Researcher: Which surface of the target does this nanobody cover?

Modeller: A largely helical face of a helix-turn-helix protein from Polyangium, where arginines surround a hydrophobic patch. All structures and effects on binding here are computer predictions, not laboratory measurements.

Researcher: The target sequence is MSEHEKEPPSTPAVLTDEQAARVRERLERFARGTSVRIAARSLGYARRYMHAVIAGEIRPSVHFAAQVARVTRVDLAALLGLPGAAP

The starting nanobody is QVQLQESGGGLVQAGGSLRLSCAASGRTSSIAAMGWFRQAPGKEREFVAAIVMVNGITNYADSVKGRFTISRDNAKNTVYLQMNSLKPEDTAVYYCAAFVLEDSTPKDHYWGQGTQVTVSS

In silico complex, binder last:
């Protein structure tokens, strides 16, 4: 339905598998580069939840993805791979 | 892309205090976290303290908790490390680090050149 449309991207209600994978990869890089402790505290989530998301046991929520985007300094649309505006 | 400039190192007596500064320049809006690592002679570089730029969340190595405080000035893209109650064991080269997530490269950290802190007994 939204393929090939030039509408501004909108935040999905539920992440796709590809979007979840993007969020996991960014989270993993942040945690590796800082620490799991810093990542968990910065995002406001328990370390156990962080590990479960990274392991693929839990699909990250849209709210979690927004926190990852904010903390790691990237637009949420870019993190999720949504079509962007013109250059 | 990101350049880091440390200052504030020096020689200090045990029990004394020192304040390190690290100013970031370049693509500073991409910096997710900044922090300090240190390396003593014959040892590996170890984490000291970090601060997340967007929300100010901090973390400290157990060996410095209660004695060191990291803080930030986001307007100046600068972080500070206030080091109190210094011990000879704190003697090391202190490195500023900036953590940047770039999609096109595997490099997530930028490092300063380091500043020497020497704590005499």
């Amino acid at each position: 339905m939204s393929e090939h449309e030039k509408e501004p991207p909108s935040t999905p209600a539920v992440l796709t598998d590809e979007q979840a994978a993007r969020v996991r990869e960014r989270l993993e890089r942040f945690a590796r580069g800082t620490s799991v402790r810093i990542a968990a505290r910065s995002l406001g989530y328990a370390r156990r939840y962080m590990h479960a998301v990274i392991a693929g046991e839990i699909r990250p929520s849209v709210h979690f993805a927004a926190q990852v985007a904010r903390v790691t300094r990237v637009d949420l649309a870019a993190l999720l791979g949504l079509p962007g505006a013109a250059p | 892309q990101v350049q880091l400039q440390e200052s504030g190192g020096g020689l200090v007596q045990a029990g004394g205090s020192l304040r390190l500064s690290c100013a970031a320049s370049g693509r500073t809006s991409s910096i997710a976290a900044m922090g300090w690592f240190r390396q003593a002679p014959g040892k590996e570089r170890e984490f000291v303290a970090a601060i997340v730029m967007v929300n100010g969340i901090t973390n400290y190595a157990d060996s410095v908790k209660g004695r060191f405080t990291i803080s930030r000035d986001n307007a100046k893209n600068t972080v500070y490390l206030q080091m109190n109650s210094l011990k000879p064991e704190d003697t090391a080269v202190y490195y500023c680090a900036a953590f940047v997530l770039e999609d096109s490269t595997p490099k997530d950290h930028y490092w300063g050149q380091g500043t020497q802190v020497t704590v005499s007994s």

Numbering is sequential along each chain, not by an antibody scheme. How do they meet?

Modeller: The binder's CDR1 lies against target T72 and R73, while CDR2 reaches target R41, S42 and V71. CDR3 covers target F30 and forms salt bridges with target R26 and R29. Each candidate is compared with the parent, the best design so far.

Researcher: If N55R+F99Y+D108K were made, would binding suffer?

Modeller: Yes, predicted binding would suffer badly, with no reliable pose. In the parent, N55 hydrogen-bonds to the backbone of target S42, F99 covers target F30 and its neighbours, and D108 pairs with target R29. Lysine probably turns that last attraction into repulsion.

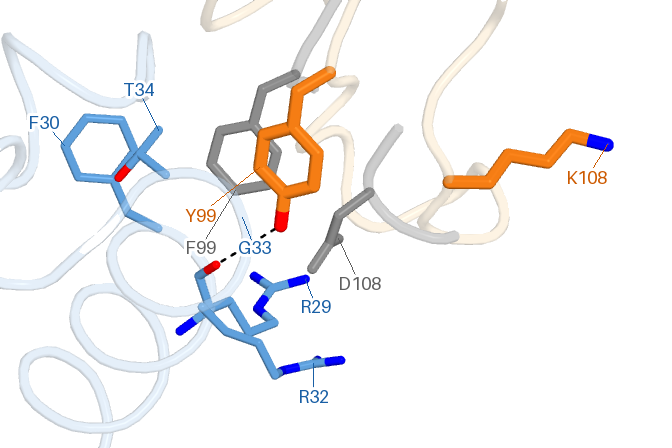
Binder F99Y+D108K near target R29, F30 and G33, with old side chains gray, new ones orange and target residues blue. In every panel, a dashed line is a polar contact in that particular model; the text follows the consensus of the predictions, so the two can differ.

Researcher: Label F99W+D108Y as gain, loss or neutral.

Modeller: A predicted loss, and the placement is uncertain. Tyrosine gives up the salt bridge to target R29, and tryptophan may be too bulky against the helix carrying target F30 and G33.

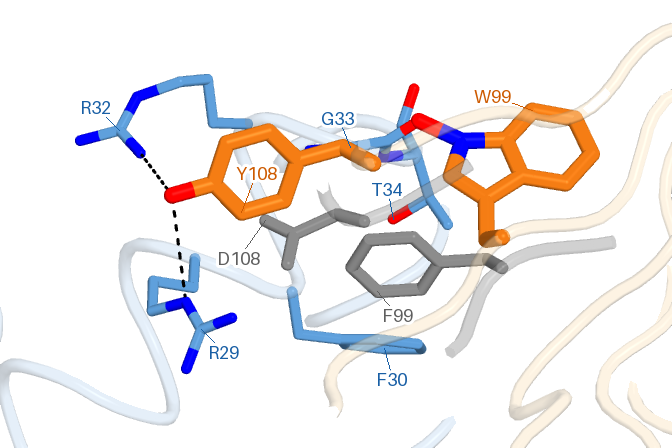
Binder F99W+D108Y beside target R29, F30 and G33.

Researcher: Does I31H+A33W+L101Y reduce the binder's hold?

Modeller: Yes, the modelled hold is much reduced, and no clear pose emerges. The parent's L101 nestles among target R26, R29, F30 and T72, while its A33 grazes target T34, so aromatic rings could crowd both sites. Binder I31 bonds to target R73 through its backbone, making histidine's effect harder to read.

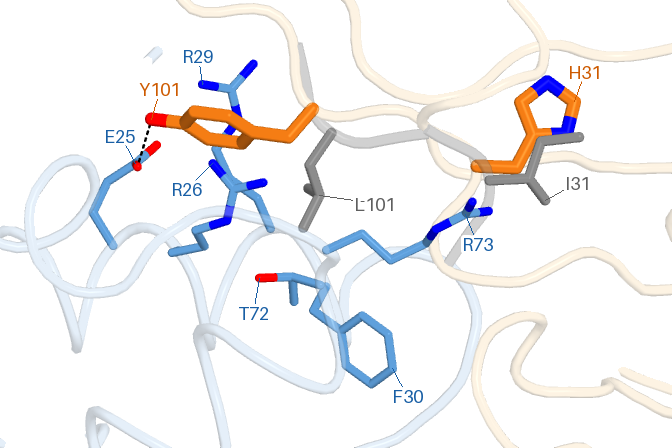
Binder I31H+L101Y with target R26, F30, T72 and R73.

Researcher: Does S30W+A33Q+L101Q make a better binder?

Modeller: No, a far worse one in the prediction, without a dependable pose. Binder S30 and A33 only skim the target, so the likelier cost is polar glutamine replacing leucine against target F30.

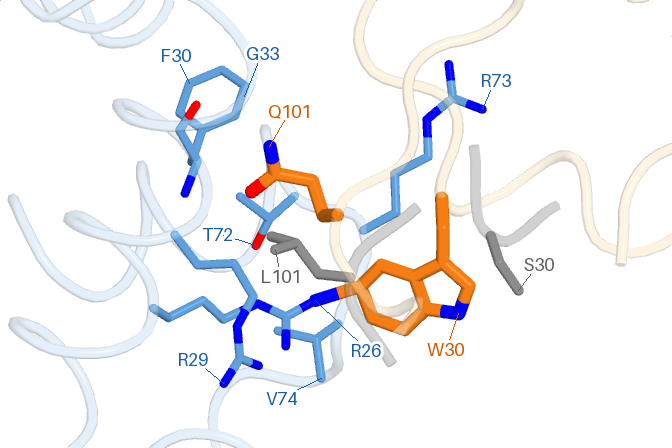
Binder S30W+L101Q near target R29, F30 and R73.

Researcher: Would binding suffer with V54W+I57A+L101D?

Modeller: Yes, it is expected to suffer severely, and the pose is unresolved. The parent's V54 rests on target V71 and R73, and its I57 on target R41. Both change size, while aspartate puts a charge beside target F30. Nearby arginines may not repay the cost of stripping its water.

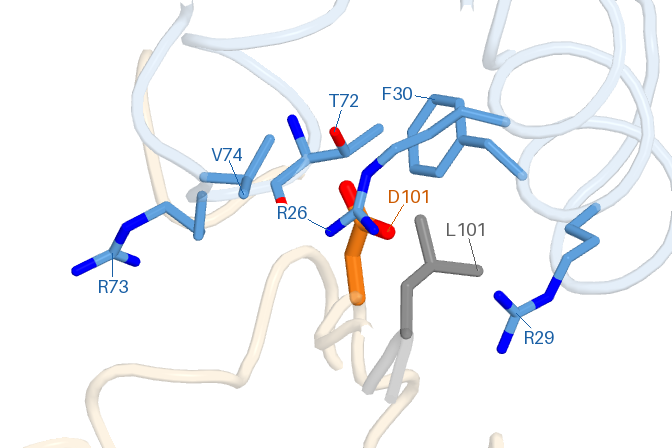
Binder L101D, overlaid on the parent's pose, among target R26, R29, F30 and T72.

Researcher: Is A32S+V52D a gain, a loss or neutral?

Modeller: A large computed loss, with no trustworthy placement. Binder A32 and V52 originally lie against target T72 and S42, respectively. Although those partners carry hydroxyls, these sites seem to prefer nonpolar packing.

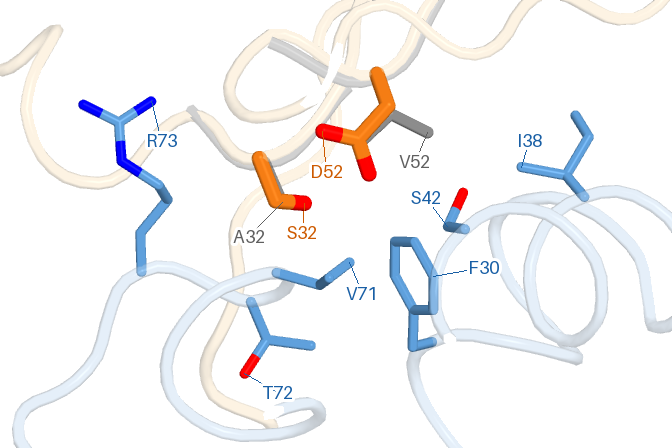
Binder A32S+V52D, overlaid on the parent's pose, near target F30, S42 and T72.

Researcher: Does A33S+N59Q+D108W loosen the hold?

Modeller: Yes, the predicted hold is far looser, and the binder finds no definite position. Tryptophan cannot keep the salt bridge to target R29, and lengthening binder N59 may disturb its fit against target R37 and I38.

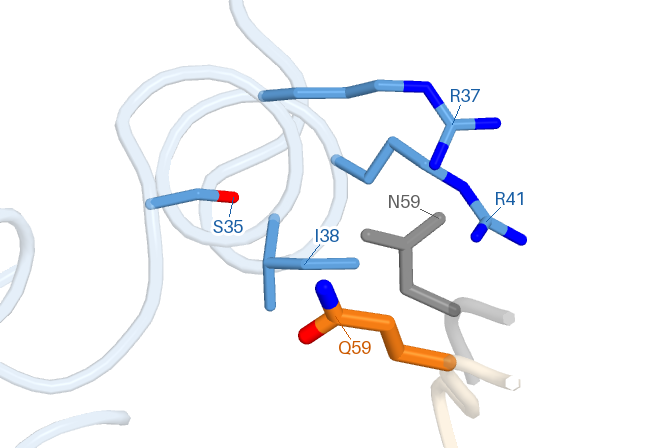
Binder N59Q beside target R37, I38 and R41.

Researcher: Does S29G+F99Y+D108N improve the binder?

Modeller: No, it is modelled as worse, with an uncertain pose. Asparagine keeps aspartate's size but lacks its charge for target R29. Tyrosine adds a hydroxyl near target F30, and glycine may loosen the backbone that bonds to target R73.

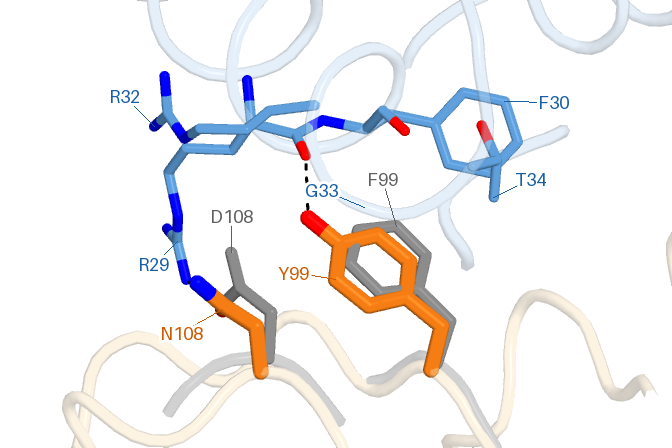
Binder F99Y+D108N with target R29, F30 and G33.

Researcher: If A32P+F99R+T105S were made, would binding suffer?

Modeller: Yes, computed binding would suffer, and the new contacts are unclear. Arginine at binder 99 brings positive charge to a hydrophobic contact beside target R29, a plausible cause. The replacements at binder A32, against target T72, and binder T105, grazing target R29, cannot be judged separately.

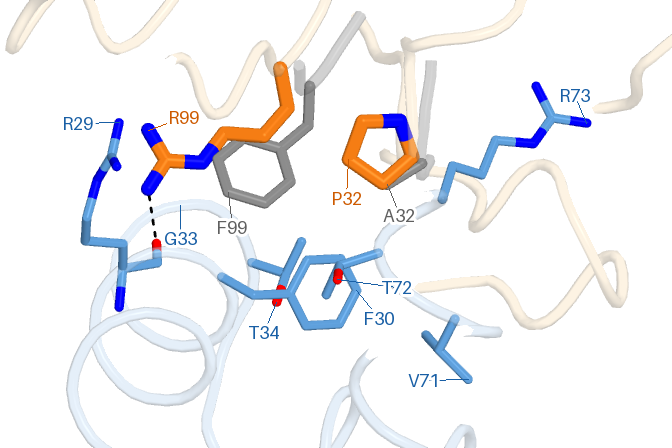
Binder A32P+F99R near target R29, F30 and T72.

Researcher: How would you label V52L+I57T+L101I?

Modeller: A predicted loss, though the pose is well defined. Binder I101 keeps leucine's packing partners and adds a backbone hydrogen bond to target R26. Binder L52 reaches target V71 as well as S42, and CDR3 gains contacts with target R29. However, binder T57 only brushes target R41, and binder N55 loses its bond to target S42. Those losses may outweigh the additions.

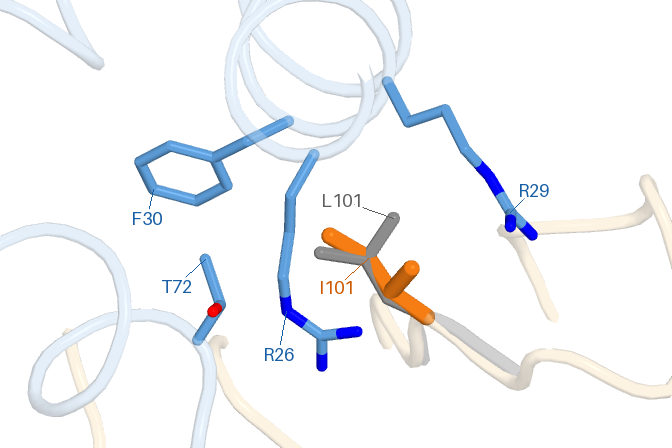
Binder L101I among target R26, R29, F30 and T72.

Researcher: Does A33S+L101Y+T105I weaken the hold?

Modeller: Yes, the expected hold is much weaker, with no convincing pose. The parent's A33 and T105 are marginal contacts, so suspicion again falls on tyrosine fitting poorly in leucine's place against target F30.

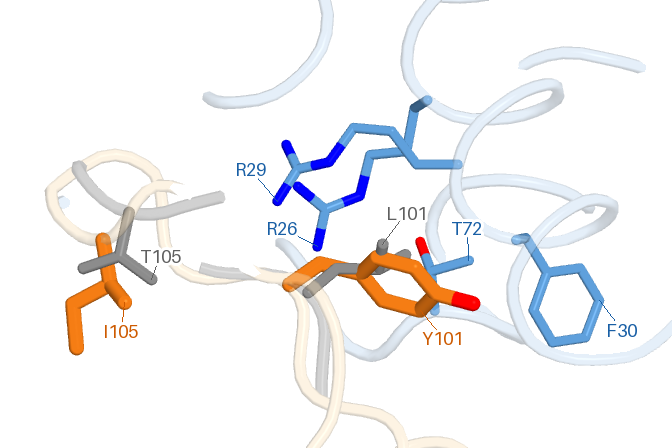
Binder L101Y+T105I beside target R26, R29 and F30.

Researcher: Does S29D+V54R+N55G make it better?

Modeller: No, predicted binding is worse, and the placement is doubtful. Arginine in place of binder V54 may repel target R73, while glycine removes the side chain that bonds to the backbone of target S42.

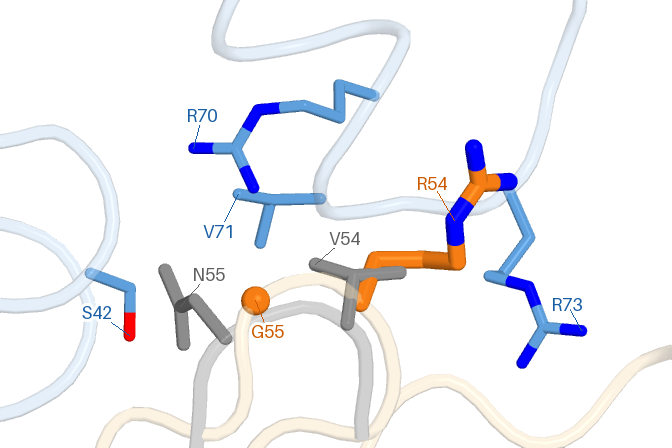
Binder V54R+N55G near target S42, V71 and R73.

Researcher: Would binding suffer with V54A+I57Y?

Modeller: Yes, modelled binding would suffer. Binder Y57 keeps target R41 and adds S42, but binder A54 merely grazes target R70, V71 and R73. Losing valine's packing there probably costs more than tyrosine supplies.

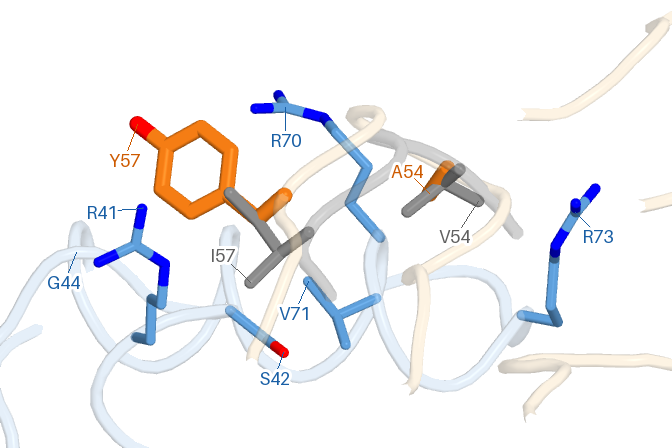
Binder V54A+I57Y with target R41, S42, V71 and R73.

Researcher: Gain, loss or neutral for S30R+F99L+S104N?

Modeller: A large predicted gain, and this candidate becomes the parent. Binder L99 keeps target F30 and G33 but no longer presses against R29 and T34. Binder V52 shifts from target S42 to F30, and binder H109 loses its bond to target G33. Binder R30 only skims target T72, R73 and V74, and binder 104 still has no lasting contact. Leucine may let the binder settle more closely around target F30, but the contacts do not fully explain so large a gain.

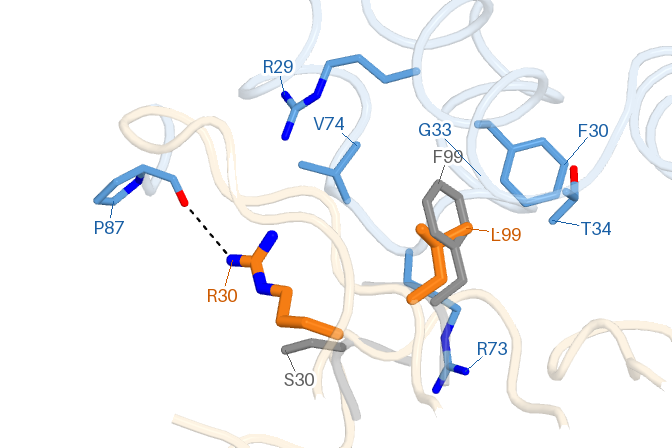
Binder S30R+F99L near target F30, G33 and R73.

Researcher: Does A32P+H109Y reduce the hold?

Modeller: No, the computed hold becomes firmer, and both replacements are carried forward. Binder P32 keeps alanine's contacts with target F30 and T72, and may stiffen CDR1. Binder Y109 stays against target G33 and restores the hydrogen bond to its backbone. Either could help, although binder S29 loses its backbone bond to target R73.

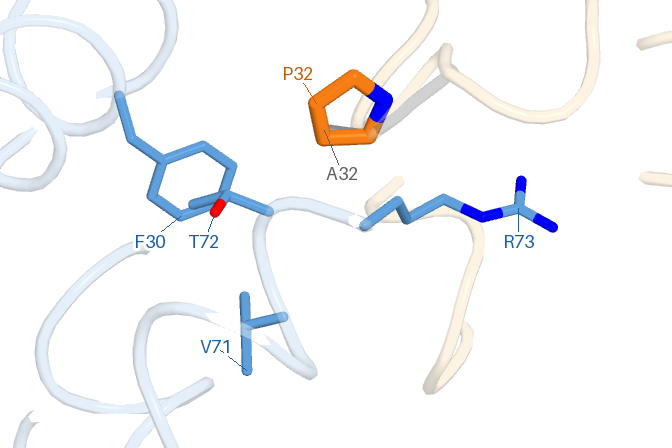
Binder A32P beside target F30 and T72.

Researcher: Does V54A+L99F+L101N make a better binder?

Modeller: No, it is predicted to be far worse, with no settled pose. It trims the valine against target V71 and R73 and replaces both leucines on target F30, one with a bulkier ring and one with a polar amide. Each could contribute.

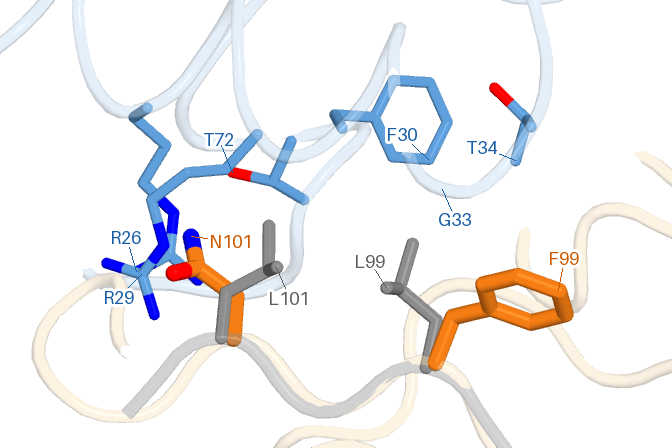
Binder L99F+L101N, overlaid on the parent's pose, near target R29, F30 and G33.

Researcher: If N55V+D103S+D108E were made, would binding suffer?

Modeller: No, predicted binding would actually improve, so all three stay. Binder V55 rests on target S42, which the parent's asparagine hardly reaches. The longer binder E108 moves its salt bridge from target R29 to R32, and binder L101 gains a backbone bond to target R29. Binder D103 has no persistent contact in this parent, so serine, which brushes target R29, probably sacrifices little.

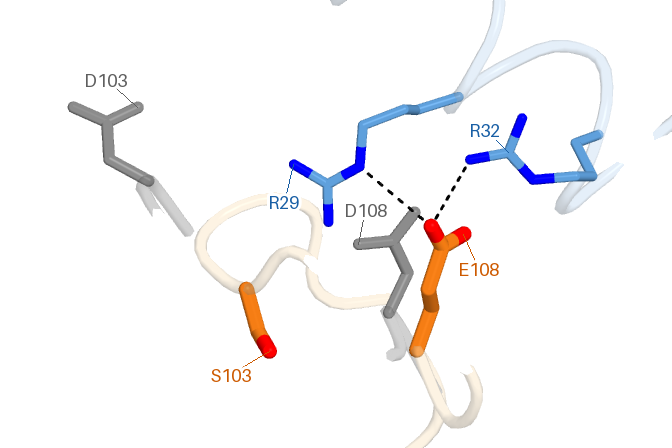
Binder D103S+D108E with target R29 and R32.

Researcher: Which design is best overall?

Modeller: The one carrying S30R+A32P+N55V+F99L+D103S+S104N+D108E+H109Y. It has a confidently modelled interface and is predicted to bind far better than the start.

Its sequence is QVQLQESGGGLVQAGGSLRLSCAASGRTSRIPAMGWFRQAPGKEREFVAAIVMVVGITNYADSVKGRFTISRDNAKNTVYLQMNSLKPEDTAVYYCAALVLESNTPKEYYWGQGTQVTVSS

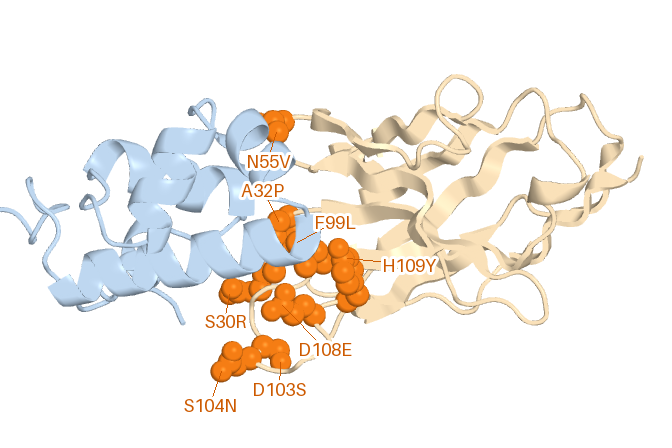
The final complex, with the target pale blue, the binder pale orange and side chains that differ from the start as orange spheres.

Researcher: What does this target want from a binder?

Modeller: The predictions favor compact nonpolar side chains around target F30, supplied by binder P32, V52, L99 and L101. Binder V54 extends that packing to target V71 and R73, binder V55 to target S42, and binder I57 to target I38 and R41.

Around this core they favor an acid at binder 108 facing a target arginine. They also favor hydrogen bonds from binder Y109 and R30 to the backbones of target G33 and P87, from binder N59 to target R37, and from the backbone of binder I31 to target R73.

They argue against polar or aromatic replacements at binder 101, bulky rings or arginine at 99, aspartate at 52, shrinking or greatly enlarging 54, and removing the negative charge at 108. Because the replacements come in groups, each single-position preference remains an inference.